Biochemist: The target is a Crp/Fnr family transcriptional regulator from Lactobacillales.

Target sequence: MTQYTQPHAAGDHSACIRLVPIFNHLEESSMDRIAGKAHTKHYQKGEFLFRSQEKDDALYIVNRGKVRIYRLSNSGKEQLVRILNPGDFTGEWTLFNPDAVHEEYAEATRDTSVCMIQQNDVQEFLKEYPAISLKLLGEMSQRLESSGRQTTQVAVESVITRLVLFLAENVEPEMGNSPTITLPMAKK

Starting minibinder: SYHKYLIIFFRIALLLFRIIYEETGGSEKLKITKERLDRIEKAIKKAEKDPAYIPEVERAFEEIL

The two are predicted to dock like this:
């Protein structure tokens, strides 16, 4: 039966959320709430999570399998951007830029299971759990370092560092409590 | 690409500053005001379309750092 790969219920959602570092530092009840907003989709090898020029606004989290992110050159040559393994995510460009379309292709390279969370739900969770936004900043900083081999932007790197330090001091998650805003320690 | 990740980074940072603003009632002690946040947002929108505006984003964030 070629149609047997229909999406399945909440069990896959819960496992997916627990894999991804931006969410798996939260309390179990918080992760369960996030999993309740997720939708699981299955892709066969060669199928696309999204294509260049498509408009959508979801966060995509790889649960099982593998995804490649690539662009096409003017000559039609594929230019690899990134490989996504279980626990990795994509879709951040259109998620944070509501009028944008995808500028890359996301293609499953084997049988793949993905969790999707719609933009509105992600935005609500980012406000409710600011610690998620701190994890996202860290991930974006790492992606900047991986993609940015140009050292001519020293001033930008300084602002990035100061933003991370300031925000980390002012958005400190307390274990067992809701995230709270605290003033930085005077000397550290 | 570097430019896209930089724009996303700035938007998440702005989101966190807006959360701090709402949580603290717009505390002047932290230099975070609605006007400064709105200026940052406008600068980010320009920089999204044209990387030459990235220095404007940096200067706008400097006002609250």
């Amino acid at each position: 039966m070629t149609q047997y790969t229909q999406p399945h219920a909440a069990g896959d959602h819960s496992a997916c959320i627990r894999l991804v570092p931006i969410f798996n530092h939260l309390e179990e009840s918080s992760m369960d709430r996030i999993a309740g907003k997720a939708h699981t989709k299955h892709y066969q090898k060669g199928e696309f999570l999204f294509r260049s020029q498509e408009k959508d606004d979801a966060l995509y989290i790889v649960n099982r399998g593998k995804v490649r992110i690539y662009r096409l050159s003017n000559s039609g040559k594929e230019q690899l951007v990134r490989i996504l393994n279980p626990g990795d995510f994509t879709g951040e460009w259109t998620l944070f830029n509501p009028d944008a379309v995808h500028e890359e292709y996301a293609e499953a390279t084997r049988d793949t299971s993905v969790c999707m969370i719609q933009q509105n739900d992600v935005q609500e969770f980012l406000k409710e759990y600011p610690a998620i936004s701190l994890k996202l900043l860290g991930e974006m900083s790492q992606r900047l370092e991986s993609s940015g081999r140009q050292t001519t932007q020293v001033a930008v790197e300084s602002v990035i560092t100061r933003l991370v330090l300031f925000l980390a001091e002012n958005v400190e998650p307390e274990m067992g409590n809701s995230p709270t805003i605290t003033l930085p320690m005077a000397k550290k | 690409s570097y430019h896209k990740y930089l724009i996303i980074f700035f938007r998440i940072a702005l989101l966190l500053f807006r959360i701090i603003y709402e949580e603290t009632g717009g505390s002047e002690k932290l230099k975070i005001t609605k006007e400064r946040l709105d200026r940052i947002e406008k600068a980010i929108k320009k920089a999204e379309k044209d990387p030459a505006y990235i220095p404007e984003v940096e200067r706008a964030f400097e006002e609250i750092l």

Structural biologist: All structures and binding outcomes here come from prediction, not measurement.

Biochemist: What does I12L do to the starting design, our first template?

Structural biologist: Ile12, in the binder's first helix, rests against the target's Phe96, Ser133, Leu136 and Leu137. The modelled interface holds level, so the template stays. Leucine keeps all but Ser133, suggesting this greasy patch accepts either shape.

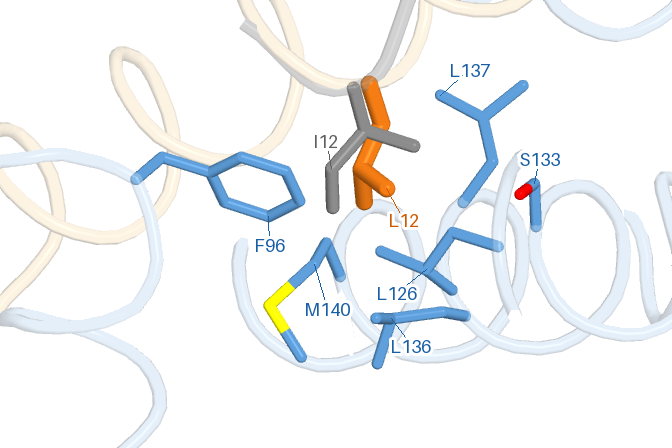
I12L beside target Phe96, Ser133, Leu136 and Leu137, with the old side chain gray, the new one orange and target residues blue. Each close-up shows one of several predicted models, with close polar atoms joined by dashes; the description keeps to bonds found in a majority of the models.

Biochemist: And F9R?

Structural biologist: The binder's Phe9 sits among target Leu137, Met140, Leu144, Ile160, Leu163 and Val164. The predicted loss is large. Arginine bonds to the target's Ser141 and Glu157 but leaves Leu163 and Val164. Those polar partners probably cannot repay putting a charge in a hydrophobic pocket.

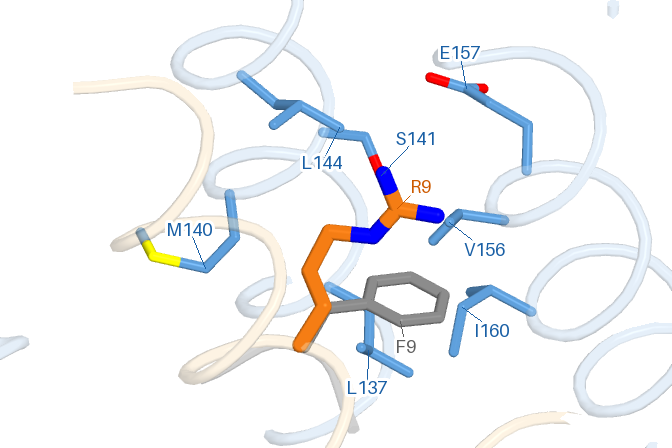
F9R among target Leu137, Met140, Ser141, Leu144, Glu157 and Ile160.

Biochemist: What about K4R?

Structural biologist: The binder's Lys4 lies against target Trp93. There is no real predicted change, and lysine stays. Arginine keeps that contact and forms a salt bridge with the target's Glu104, but also approaches its Arg71, so attraction and repulsion may cancel.

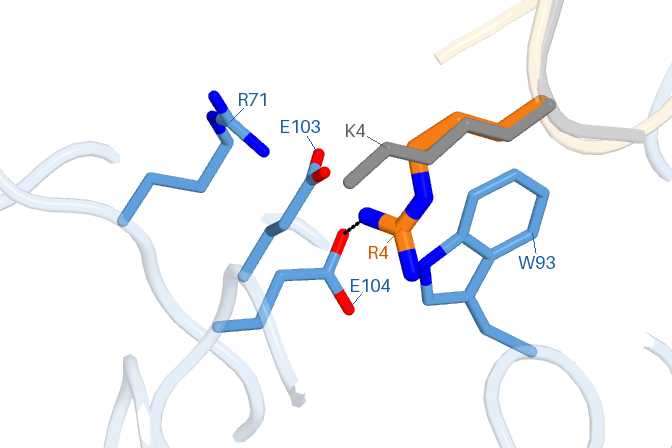
K4R near target Arg71, Trp93, Glu103 and Glu104.

Biochemist: How does R11Y fare?

Structural biologist: The binder's Arg11 leans on target Phe96 and hydrogen-bonds to its backbone and to neighbouring Asn97. The modelled interface improves, making this mutant the template. Tyrosine gives up those bonds but stays against Phe96, while binder Glu48 now bonds to Asn97. An aromatic partner probably suits Phe96 better than a charged one.

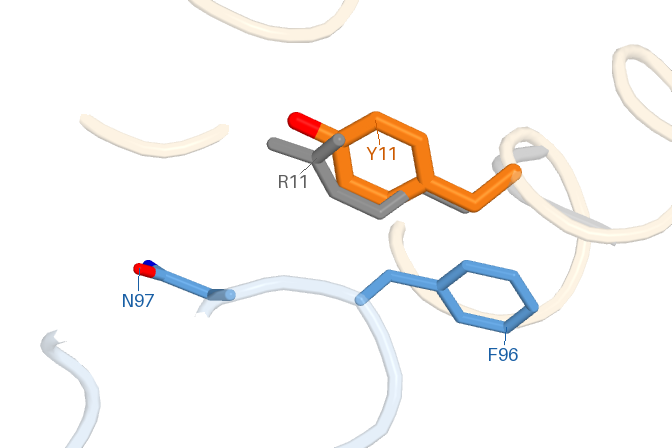
R11Y with target Phe96 and Asn97.

Biochemist: Next is Y5R+L6R+L16I+I20D.

Structural biologist: Binder Tyr5 touches target Arg143 and Leu144, and binder Leu6 meets Leu144, Val156 and Ile160. Further along the helix, Leu16 contacts the target's Pro130, Ser133, Leu134, Leu167 and Val171, and Ile20 its Asn170 and Val171. The modelled interface deteriorates sharply. The mutant cannot be placed reliably, so its contacts are unknown. Adding charges to a largely nonpolar face is a plausible cause, though no single change can be blamed.

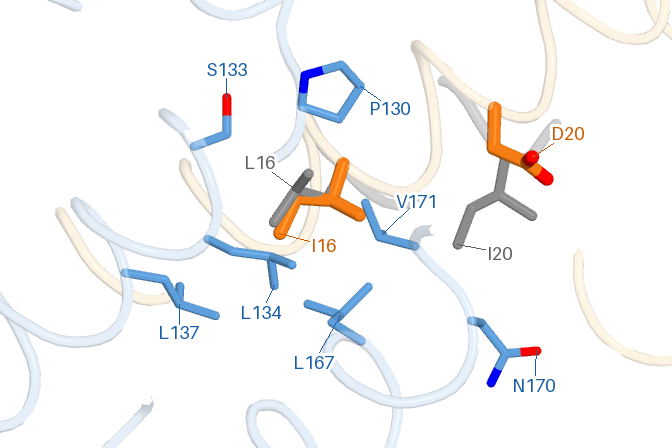
L16I and I20D laid onto the template's pose, near target Pro130, Leu134, Leu167, Asn170 and Val171.

Biochemist: What happens with I8M?

Structural biologist: The binder's Ile8 nestles against target Glu92, Trp93 and Met140. This is a predicted loss. Methionine touches the same residues, so the contacts don't explain it; perhaps the stiffer, branched isoleucine fits more snugly.

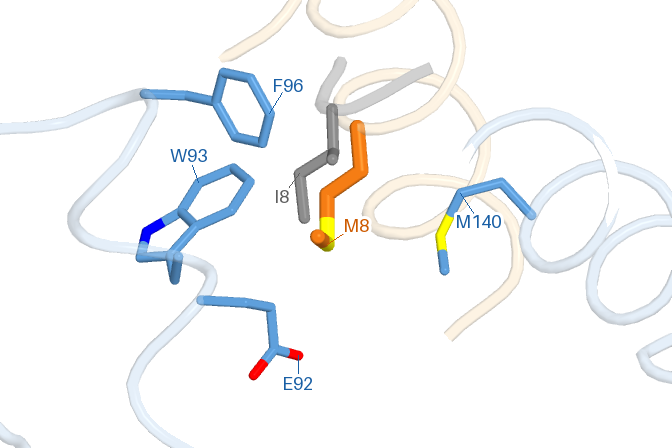
I8M among target Glu92, Trp93, Phe96 and Met140.

Biochemist: And L6H+Y11F+F61L+E62D?

Structural biologist: Binder Leu6 covers the target's Leu144, Val156 and Ile160, and binder Tyr11 its Phe96. In the binder's third helix, Phe61 touches target Leu163 and Glu62 pairs with target Arg162. A large predicted loss follows. Phe11 and Asp62 keep their partners, but His6 retains only Leu144, Leu61 has no stable contact, and the binder's Phe9 loses part of its pocket. Thinner hydrophobic packing is the likely, shared cause.

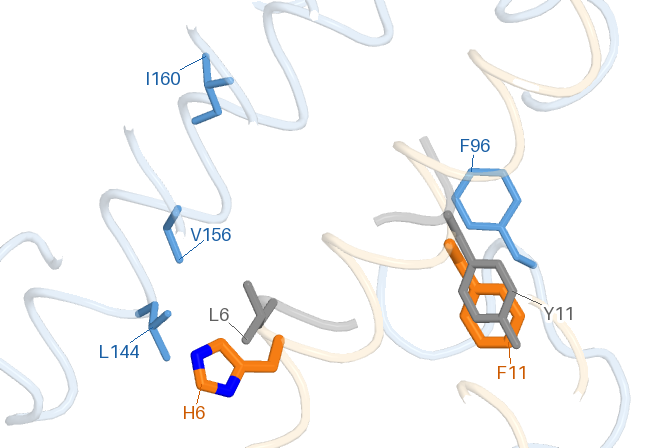
L6H and Y11F with target Phe96, Leu144, Val156 and Ile160.

Biochemist: What does K4Q+I12L give?

Structural biologist: In this template, binder Lys4 touches target Trp93 and pairs with target Glu104, while binder Ile12 occupies the patch around the target's Phe96. The result is a predicted gain, and both changes carry forward. Gln4 keeps Trp93 and hydrogen-bonds to target Glu103; Leu12 again lets go of Ser133. Since I12L alone was neutral earlier, glutamine may matter more, but it is never tested alone.

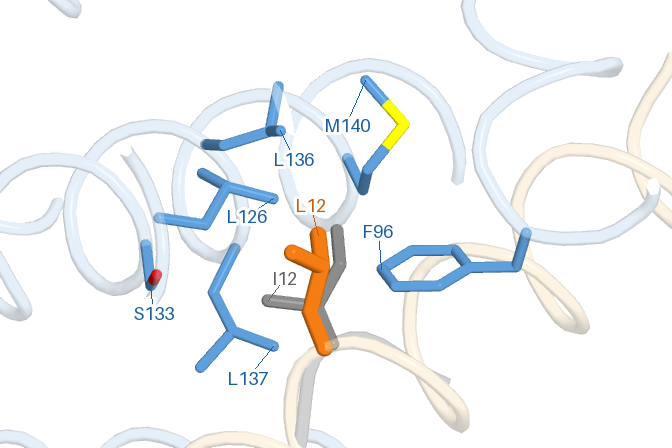
I12L near target Phe96, Ser133, Leu136 and Leu137.

Biochemist: How about Y5D+F17M+K45E+E58A?

Structural biologist: Binder Tyr5 touches the target's Arg143 and Leu144, Phe17 its Leu163, Phe166 and Leu167, and Glu58 its Val156 and Val159. Lys45, in the binder's second helix, has no lasting target contact. The modelled interface improves, and this becomes the template. Asp5 forms a salt bridge with Arg143, despite the target's like-charged Glu92 nearby. Met17 keeps only Phe166, Ala58 only Val159, and Glu45 stays clear. The binder's Ala13, Leu15 and Ile19 gain target Leu163, Leu183 and Ile181, respectively. The salt bridge or the resettled packing could help, but the credit cannot be divided.

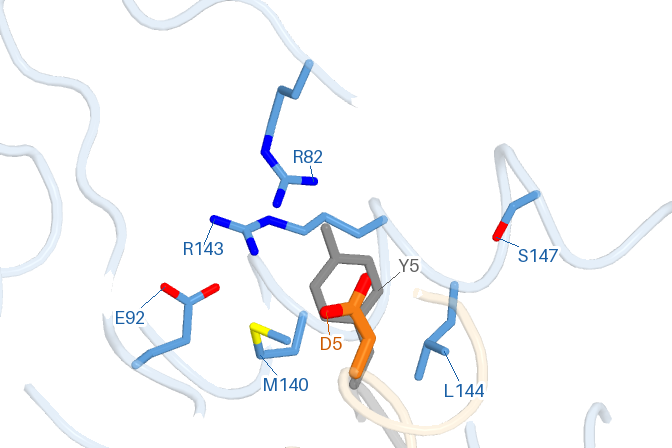
Y5D near target Glu92, Met140, Arg143 and Leu144.

Biochemist: What if position 12 reverts, with L12I?

Structural biologist: Binder Leu12 contacts target Phe96, Leu136 and Leu137. The modelled interface is essentially unchanged, so leucine remains. Isoleucine regains the target's Ser133, which again seems to matter little.

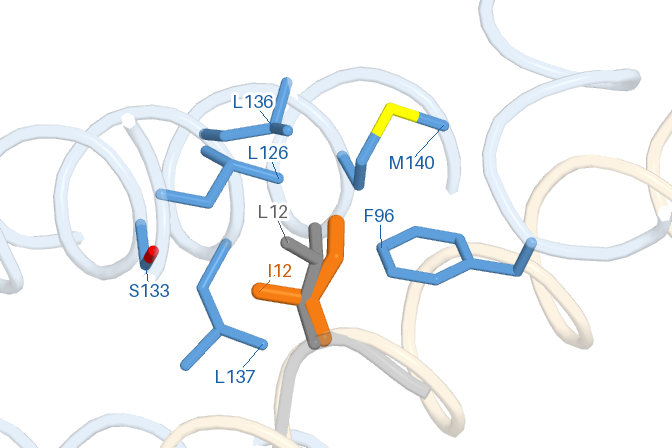
L12I beside target Phe96, Ser133, Leu136 and Leu137.

Biochemist: And Y11F+A58V?

Structural biologist: Binder Tyr11 lies on target Phe96, and binder Ala58 on target Val159. Neither a predicted gain nor a loss emerges, and the template stands. Phe11 adds the target's Met185 and Val58 its Val156, while binder Ile54 and Glu62 give up nearby packing. The tyrosine hydroxyl appears dispensable.

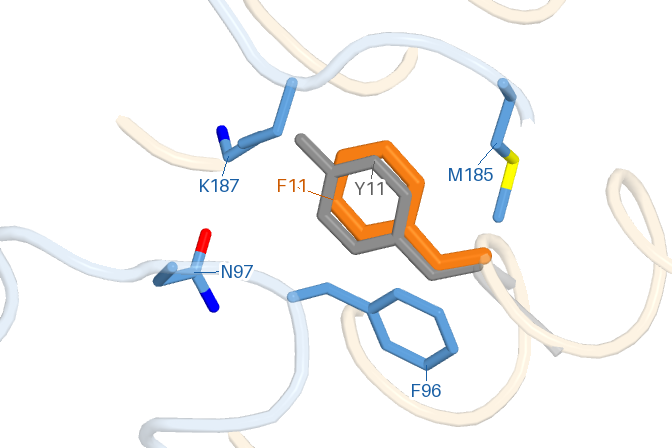
Y11F with target Phe96, Asn97, Met185 and Lys187.

Biochemist: What comes of Y11T+I20R?

Structural biologist: Besides binder Tyr11 on target Phe96, this alters Ile20, which rests on the target's Asn170 and Val171. The modelled interface deteriorates. Thr11 still reaches Phe96, but Arg20 only grazes Asn170, and binder Ile19 and Glu23 lose target Met175. Removing the ring, introducing the charge, or both may be responsible.

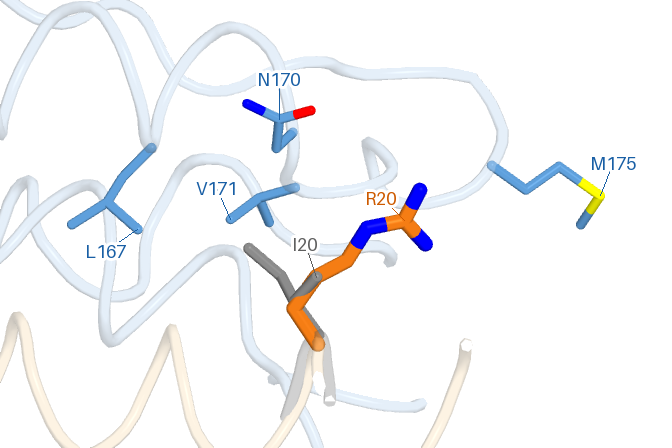
I20R near target Leu167, Asn170, Val171 and Met175.

Biochemist: Then Q4S+A13S+L15E+L16A?

Structural biologist: Binder Gln4 contacts the target's Trp93 and Glu103, Ala13 its Leu163, and Leu15 its Leu126 and Leu183. Binder Leu16 spans the target surface from Pro130 to Val171. The mutant shows a large predicted loss. Both serines preserve the old contacts, but Glu15 merely brushes target Lys127 and Ala16 keeps only target Leu167. That points to the missing leucines, without isolating either.

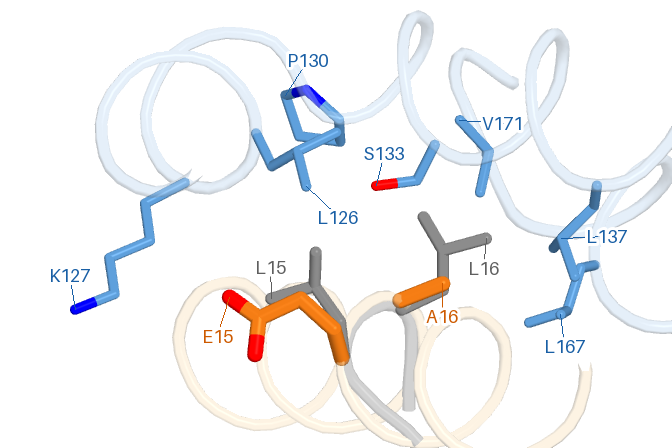
L16A and L15E near target Leu126, Lys127, Pro130, Ser133, Leu167 and Val171.

Biochemist: What about Q4N+D5Y?

Structural biologist: Binder Gln4 bonds to target Glu103, and binder Asp5 pairs with target Arg143. The modelled interface stays about level, and the template is kept. Asn4 retains the target's Trp93 without the Glu103 bond, and Tyr5 lies against its Arg143 and Leu144. Neither polar link looks essential, though a new salt bridge from binder Glu41 to target Lys187 may compensate.

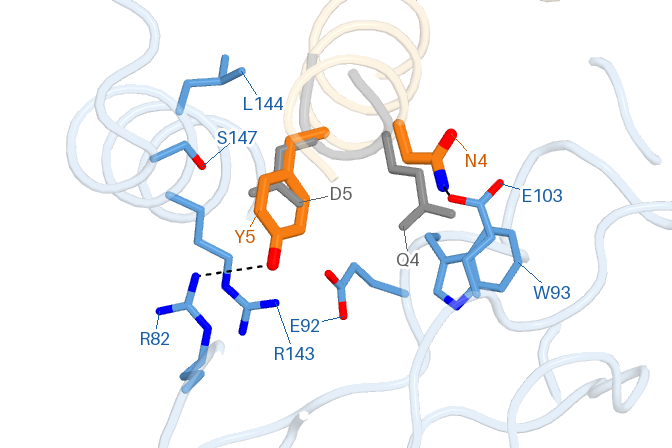
D5Y and Q4N near target Glu92, Trp93, Glu103, Arg143 and Leu144.

Biochemist: And A13W+L15M+R18N+I19M?

Structural biologist: Binder Ala13 touches the target's Leu163, Leu15 its Leu126 and Leu183, and Ile19 its Pro130, Met175 and Ile181; Arg18 has no consistent partner. The modelled interface deteriorates greatly, and the binder shifts. Trp13 reaches further, to target Leu137, Phe166 and Leu167, while the methionines lose target Leu183, Met175 and Ile181. Asn18 remains unengaged. Tryptophan's bulk may displace the helix, though the other changes could contribute.

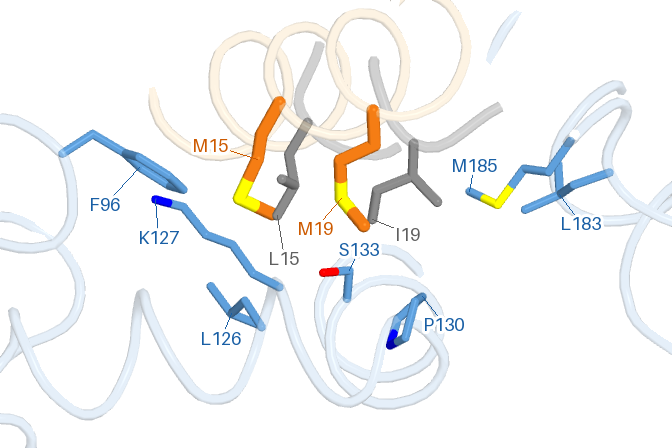
I19M and L15M near target Phe96, Leu126, Lys127, Pro130 and Leu183.

Biochemist: Which design is best overall?

Structural biologist: The template carrying K4Q+Y5D+R11Y+I12L+F17M+K45E+E58A, a large predicted gain over the start, with a confidently modelled interface.

Its sequence: SYHQDLIIFFYLALLLMRIIYEETGGSEKLKITKERLDRIEKAIEKAEKDPAYIPEVARAFEEIL

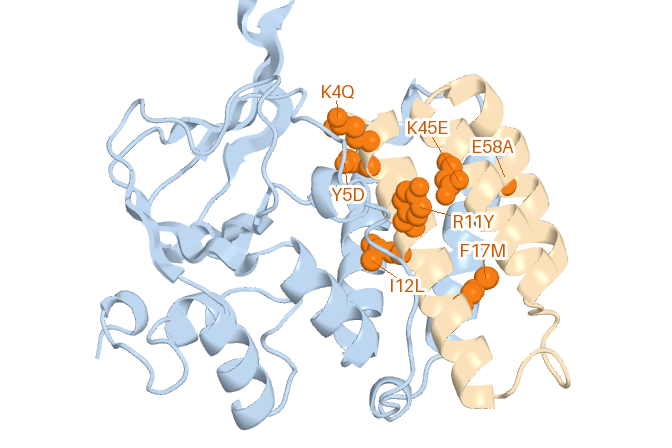
The final complex, target pale blue and binder pale orange, with side chains that differ from the start as orange spheres.

Biochemist: So what does this target want from a binder?

Structural biologist: The predictions favor a hydrophobic face along the binder's first helix. Single changes support phenylalanine at 9, in the pocket around target Leu137 and Ile160, isoleucine at 8 beside target Trp93, an aromatic ring at 11 against target Phe96, and leucine or isoleucine at 12. Combined changes suggest, less firmly, keeping leucines at 6, 15 and 16, isoleucines at 19 and 20, phenylalanine at 61 and something small at 13. Positions 4 and 5 accept several polar residues. What to avoid is charge on the hydrophobic face, even with a salt bridge on offer, and probably also shrinking its leucines or crowding position 13.